# Side-chain replacements in a minibinder against a Halanaerobium PD-(D/E)XK protein

The target is a PD-(D/E)XK nuclease superfamily protein from Halanaerobium, or possibly one domain of it. Its site spans helices, strands and loops, mixing acidic side chains with nonpolar patches.

Target sequence: MTEYEIVEDCYTKLLNMDNIKEVHLEIPYMSKVIDMVIIENNSRIITIEFKLQNWRKALNQAKVHKYGADEAYICMPEPKQGFKEEFIELLKKKGIGLFKYDSKQKIPFEKIVDARKEANRWQPRIDLLKEMITKVKLAAQENEIAAV

Starting 94-residue binder: GVSPRDAQFLRELLKRIISQLMKMGREDLMFEFVREYHKNKARVKREVTNLESVGEVMAELAKAVAERYGAEYVLPDLYKVVREFVEEKRREMQ

This is the structural model for those sequences.
């Protein structure tokens, strides 16, 4: 099982959910690439970083998402011994959420840790994320037209 | 289409190319590379059949972006990133 397979499974399932307006993959933001950006019907922006095992790397990547998103999450399959207490404690301290991935479910992940909204978000950083989403969406539309 | 393994290689190599461009101070080229990547996903699905073609397609996209913006000087470093990625993954598959 690859990270790509988890991302694609989540993408497909999320597009079938009534409360999801848009799902975008591989969005450049603040010198990183965000694996997945969800825009909910109420315009909330949620980011998800996917990893199989390396939660420290995932945490470092996800902290940048908080500048532009309402909530930032990591999504991982649960390890056999469960998620480490140190990981859970750091997530809570940093205000980053955690989804447990489960391929057997219609809703592909279960929230284990709540994300905290960033109190210090600045409008230019939010606007930058929205701009990047728009640019990627336009590029994808160009490809879709060319494929017809 | 592209196999799940080859798609994962694309995902990983994309991130490495982006990291190299940022290391070189070229956030502008990083954005344009990601745009070009998204623009060409249909072609990528057609052309990628193995690890070597993952490297070839991504190097081709990097070349197109660098040439468009008169920044060909970045290409030796980007080609090195691609070459090292392919060699690393080939060893892991053995």
């Amino acid at each position: 099982m690859t990270e790509y397979e988890i991302v694609e499974d989540c993408y497909t399932k999320l597009l079938n959910m009534d409360n999801i307006k848009e799902v975008h993959l591989e969005i450049p933001y603040m010198s990183k690439v965000i694996d997945m950006v969800i825009i909910e019907n109420n315009s909330r922006i949620i980011t998800i970083e996917f990893k199989l095992q390396n939660w420290r790397k995932a945490l470092n990547q996800a902290k940048v998402h908080k500048y532009g998103a309402d909530e930032a999450y990591i999504c991982m399959p649960e390890p056999k011994q469960g998620f480490k207490e140190e990981f859970i404690e750091l997530l809570k301290k940093k205000g980053i959420g955690l989804f447990k991935y489960d391929s057997k479910q219609k809703i592909p992940f279960e929230k284990i840790v709540d994300a905290r909204k960033e109190a210090n978000r600045w409008q230019p950083r939010i606007d930058l994320l929205k701009e990047m989403i728009t640019k990627v969406k336009l590029a994808a539309q160009e490809n879709e037209i060319a494929a017809v | 289409g592209v196999s799940p393994r080859d798609a994962q290689f694309l995902r990983e190599l994309l991130k490495r190319i982006i990291s190299q461009l940022m290391k070189m101070g070229r956030e502008d080229l990083m954005f344009e590379f990601v745009r070009e990547y998204h623009k060409n996903k249909a072609r990528v699905k057609r052309e990628v059949t193995n690890l070597e073609s993952v490297g070839e397609v991504m190097a081709e996209l990097a070349k197109a972006v660098a040439e468009r913006y008169g920044a060909e000087y970045v290409l030796p470093d980007l080609y090195k990133v691609v070459r090292e990625f392919v060699e690393e993954k080939r060893r892991e598959m053995q």

Binder helix 1 meets the target's N-terminal residues and its D35 and E49, while helix 2 runs past target P28 toward E142. All structures and outcomes here come from computation rather than experiment.

## V to Y at position 34, Y to K at position 37

Incorporating these helix 2 replacements is predicted to leave affinity about the same, so the starting binder remains the current lead. Like valine, Y34 rests against target P28, and it also reaches V136 and hydrogen-bonds to the E26 backbone. Position 37 loses a marginal contact with target E26. The two effects may cancel, or both may be small.

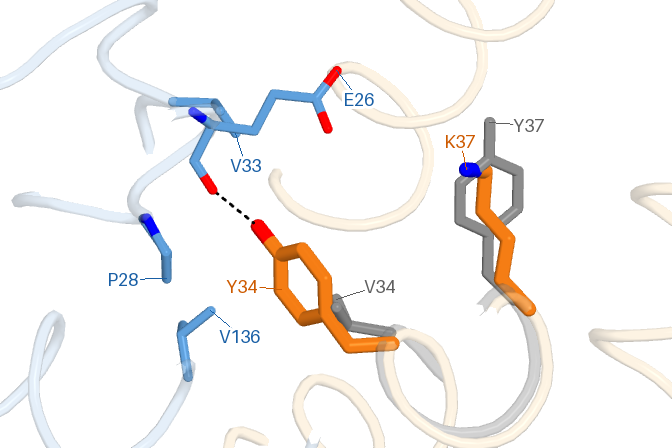
V to Y at position 34 and Y to K at position 37 near target E26, P28 and V136, with the old binder overlaid on the new pose (old side chains gray, new orange, target blue). The close-ups each come from a single predicted structure, whose polar contacts are dashed; the text goes by what most predictions agree on, which may be fewer bonds.

## M to A at position 22, K to R at position 39

This variant is predicted to bind far more strongly than the current lead and takes its place. A22 retains little of methionine's contact with target S31, which binder E27 and M30 now engage. R39 preserves the salt bridge to target E142 and adds packing against it. Less bulk beside the loop and arginine's broader charged group could both help, but their contributions are not separated.

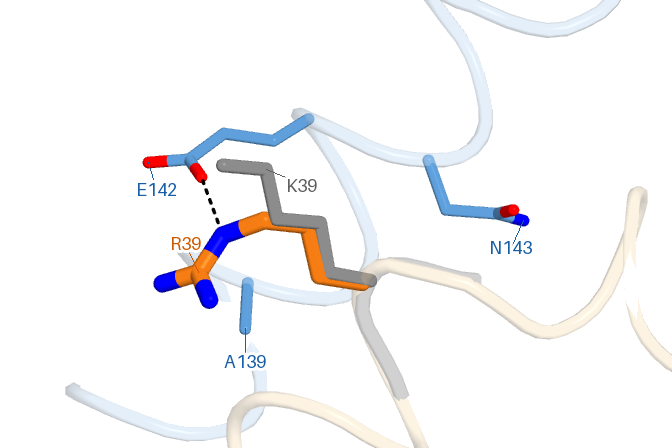
K to R at position 39, with target A139, E142 and N143.

## R to D at position 11

With this replacement, the binder is expected to grip the target far less well. R11, on helix 1, forms salt bridges with target E3 and D35 and a hydrogen bond to the F50 backbone. The aspartate variant cannot be placed reliably, plausibly because a short, negative side chain is repelled by these acids.

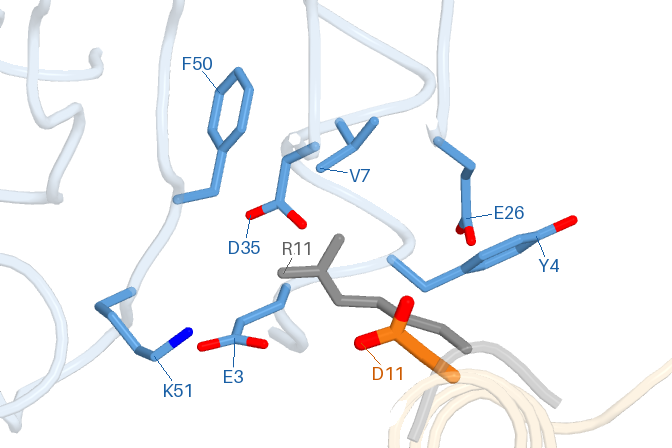
R to D at position 11, with target E3, D35, F50 and K51.

## Q to L at position 8

With leucine in place, the binder falls far below the current lead in predicted binding. Q8 lies against target T2 and hydrogen-bonds to the Y4 backbone. Leucine's side chain cannot make that bond, which may explain why no dependable binding arrangement emerges.

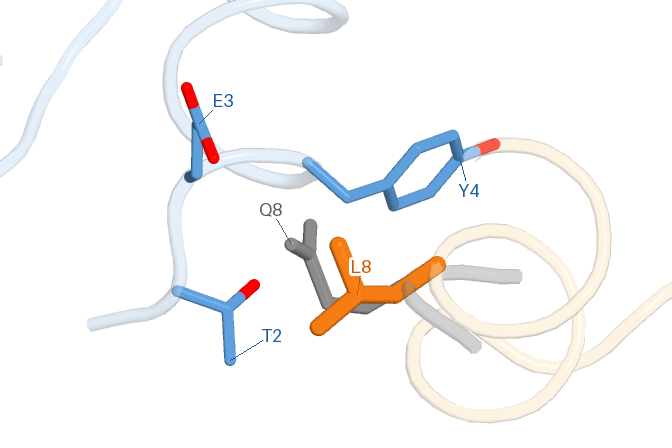
Q to L at position 8, with target T2, E3 and Y4.

## R to H at position 39

The histidine variant is dropped, as its modelled binding is weaker. H39 still touches target E142, but the salt bridge disappears, consistent with a shorter, mostly uncharged side chain being a poorer partner for glutamate.

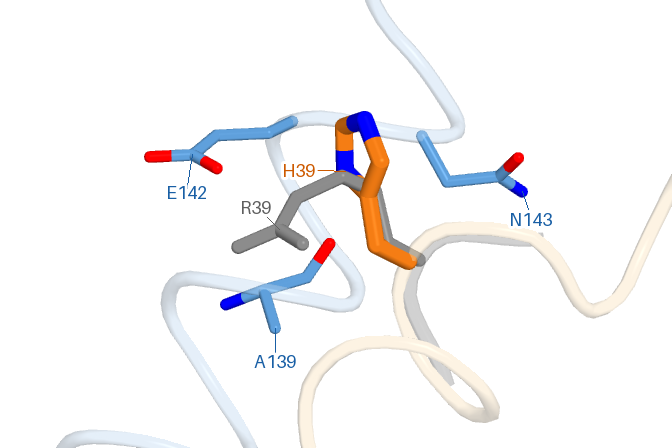
R to H at position 39, with target A139, E142 and N143.

## L to I at position 14

Incorporating isoleucine is predicted to reduce affinity. L14, on helix 1, sits against target E26, whereas I14 only grazes it, and binder K41 loses its salt bridge to the same glutamate. Branching nearer the backbone seems to fit this spot less well.

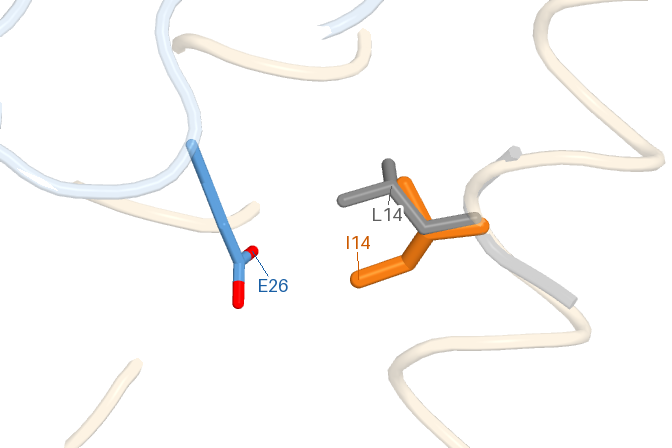
L to I at position 14, with target E26.

## A to L at position 42

The leucine variant is computed to bind about as strongly as the current lead, which is retained. L42 leans on target N143, but the backbone hydrogen bonds linking binder positions 41 and 42 to that residue vanish, suggesting an even trade.

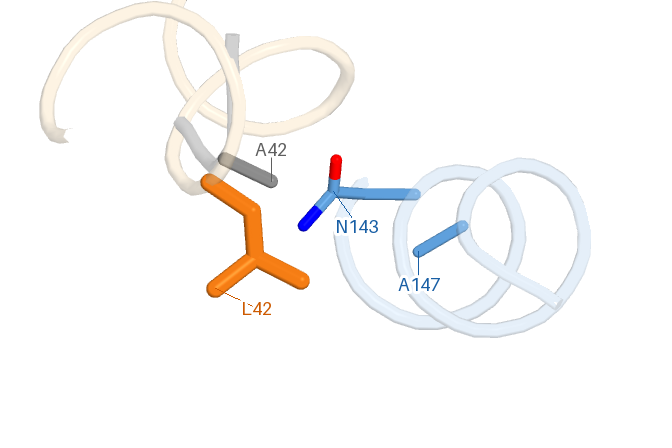
A to L at position 42, with target N143 and A147.

## R to W at position 39, A to K at position 42

With both replacements, the binder's predicted grip is far worse. W39 spreads across target E142, N143 and A146, and K42 pairs with target E144. However, the E142 salt bridge is lost, as are hydrogen bonds from binder H38 and K41 to target L25 and N143, respectively. These losses may outweigh the added contacts, though neither replacement can be blamed alone.

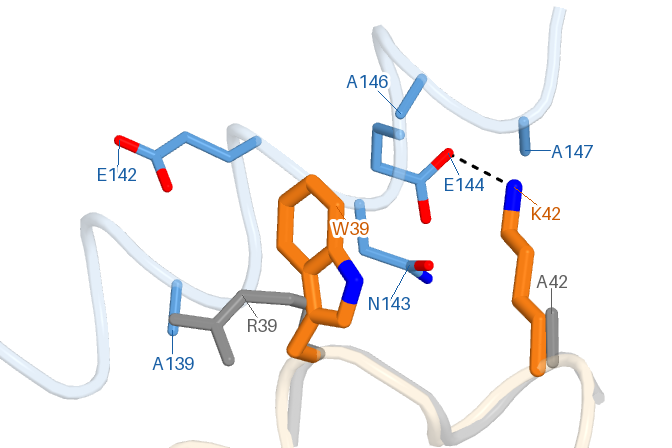
R to W at position 39 and A to K at position 42, with target E142, N143, E144 and A146.

## F to V at position 31

With valine in place, the binder outperforms the current lead in predicted binding, and the replacement is carried forward. V31, on helix 2, keeps phenylalanine's contacts with target P28 and M132 but releases K135, whose backbone now accepts a hydrogen bond from binder R35. Removing the ring may make room for that bond.

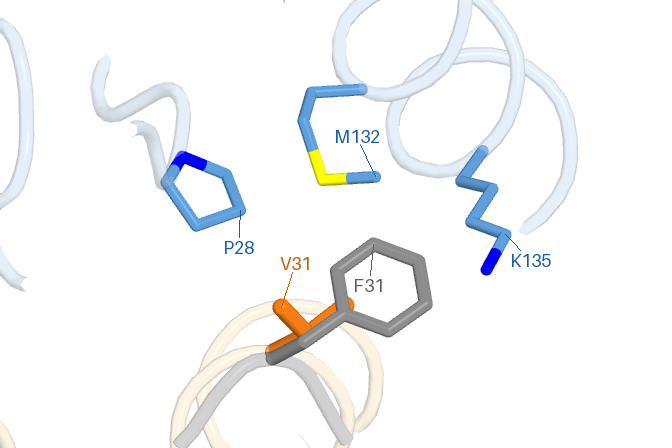
F to V at position 31, with target P28, M132 and K135.

## E to S at position 27

The serine design brings no predicted gain or loss, so binder E27 stays. Both residues hydrogen-bond to target S31, suggesting that a polar group matters more here than charge or length.

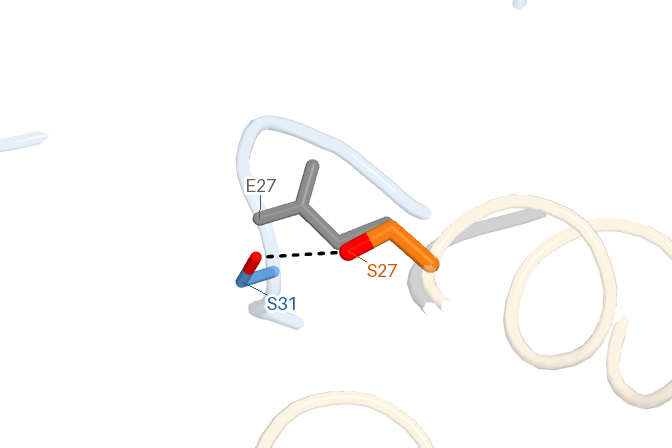
E to S at position 27, with target S31.

## I to A at position 18

Incorporating alanine is predicted to boost affinity, and this design becomes the current lead. Position 18, on helix 1, gives up most of its contact with target V33, while binder E27 gains packing against target M30 and hydrogen bonds to the backbone at M30 and S31. The smaller residue may let this loop settle closer to the binder.

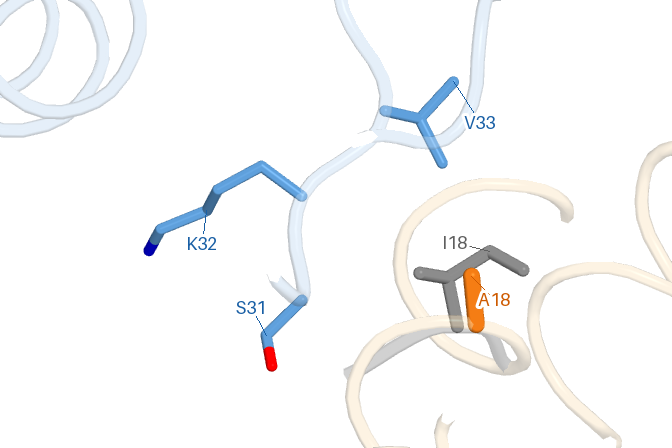
I to A at position 18, with target S31, K32 and V33.

## A to L at position 7, A to E at position 22

This variant is expected to bind less strongly than the current lead and is set aside. L7 contacts target Y4, as alanine does. E22 adds a hydrogen bond to target S31, but binder E27 loses its hold on target M30. Crowding or repulsion between the two glutamates is possible, although L7 may also contribute.

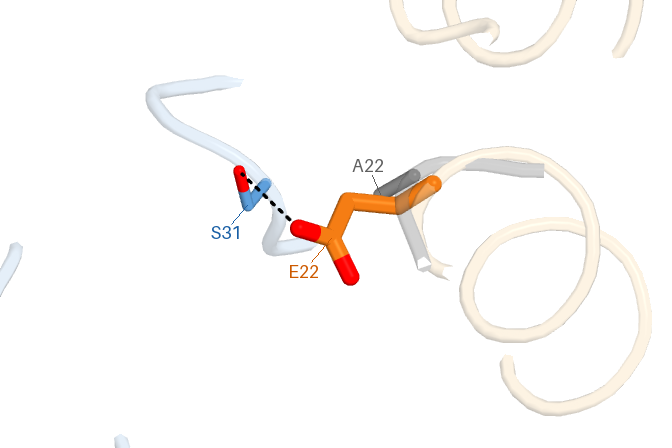
A to E at position 22, with target S31.

## R to V at position 35

With valine in place, the binder roughly matches the current lead in modelled binding and is not adopted. R35 lies along target K135 and bonds to its backbone, whereas V35 only brushes that helix. A new salt bridge from binder E32 to target K135 may compensate.

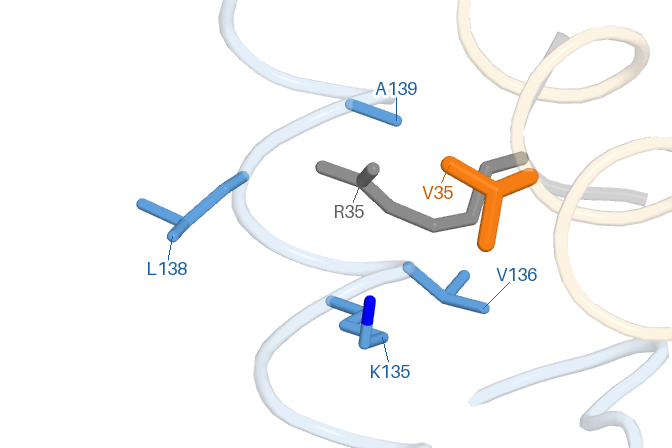
R to V at position 35, with target K135, V136 and A139.

## Q to N at position 8

The asparagine design shows neither gain nor loss in predicted affinity, so Q8 remains. N8 loses contact with target E3 but still touches T2 and Y4 and bonds to the Y4 backbone. Given the leucine result, that bond appears to be the important feature.

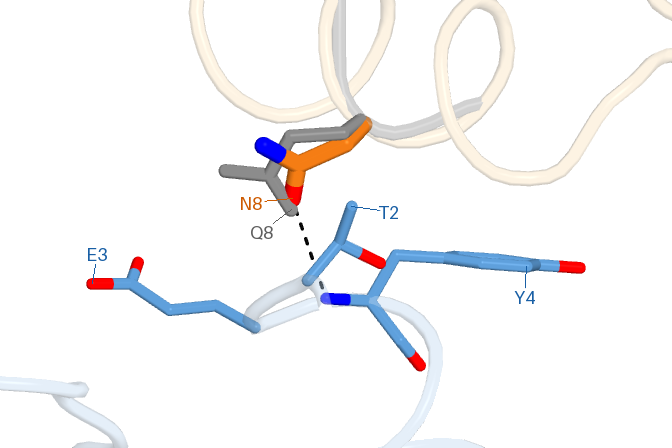
Q to N at position 8, with target T2, E3 and Y4.

## R to M at position 35

Incorporating methionine is not expected to alter affinity appreciably, and the current lead stands. M35 exchanges the hydrogen bond to the target K135 backbone for added packing against P28 and V136. As with valine, arginine seems dispensable here.

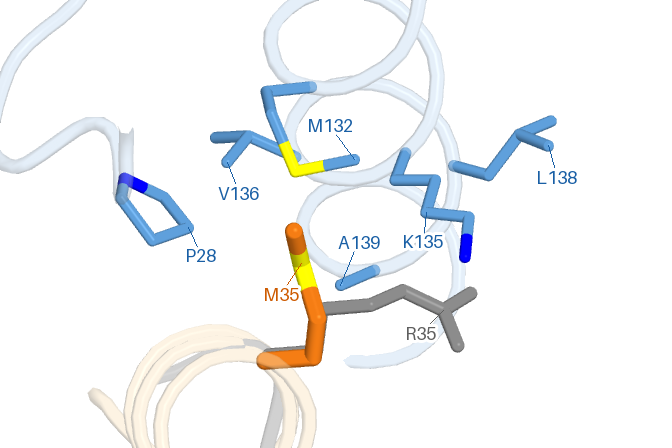
R to M at position 35, with target P28, K135 and V136.

## The overall best design and the target's preferences

The best design combines I to A at position 18, M to A at position 22, F to V at position 31 and K to R at position 39. It has a confidently modelled interface and is predicted to bind far better than the start.

Final sequence: GVSPRDAQFLRELLKRIASQLAKMGREDLMVEFVREYHRNKARVKREVTNLESVGEVMAELAKAVAERYGAEYVLPDLYKVVREFVEEKRREMQ

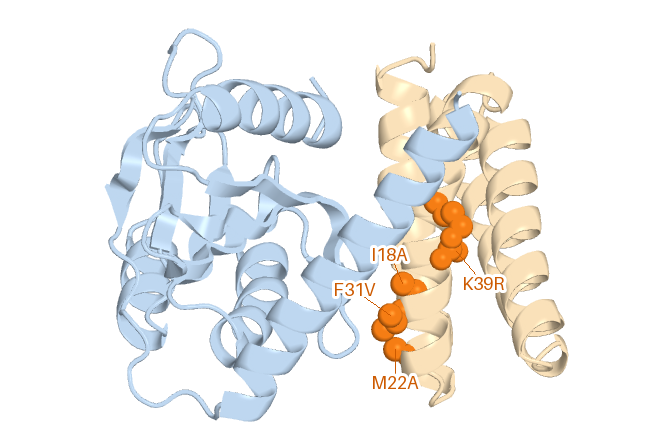
The final complex, with the target pale blue, the binder pale orange and side chains that differ from the start as orange spheres.

The predictions favor a binder with polar anchors: an amide at position 8 for the target Y4 backbone, arginine at 11 for target E3 and D35, and arginine at 39 for target E142. Binder K15, H38 and K41 supply further polar contacts but are not varied.

Between the anchors, they favor leucine at 14 against target E26, alanine at 18 and probably 22 near the target S31 loop, and valine at 31 against target P28 and M132. Binder positions 27 and 35 tolerate the alternatives tried. The predictions argue against an acid at 11, a nonpolar residue at 8, isoleucine at 14, loss of positive charge at 39 and extra bulk facing the loop.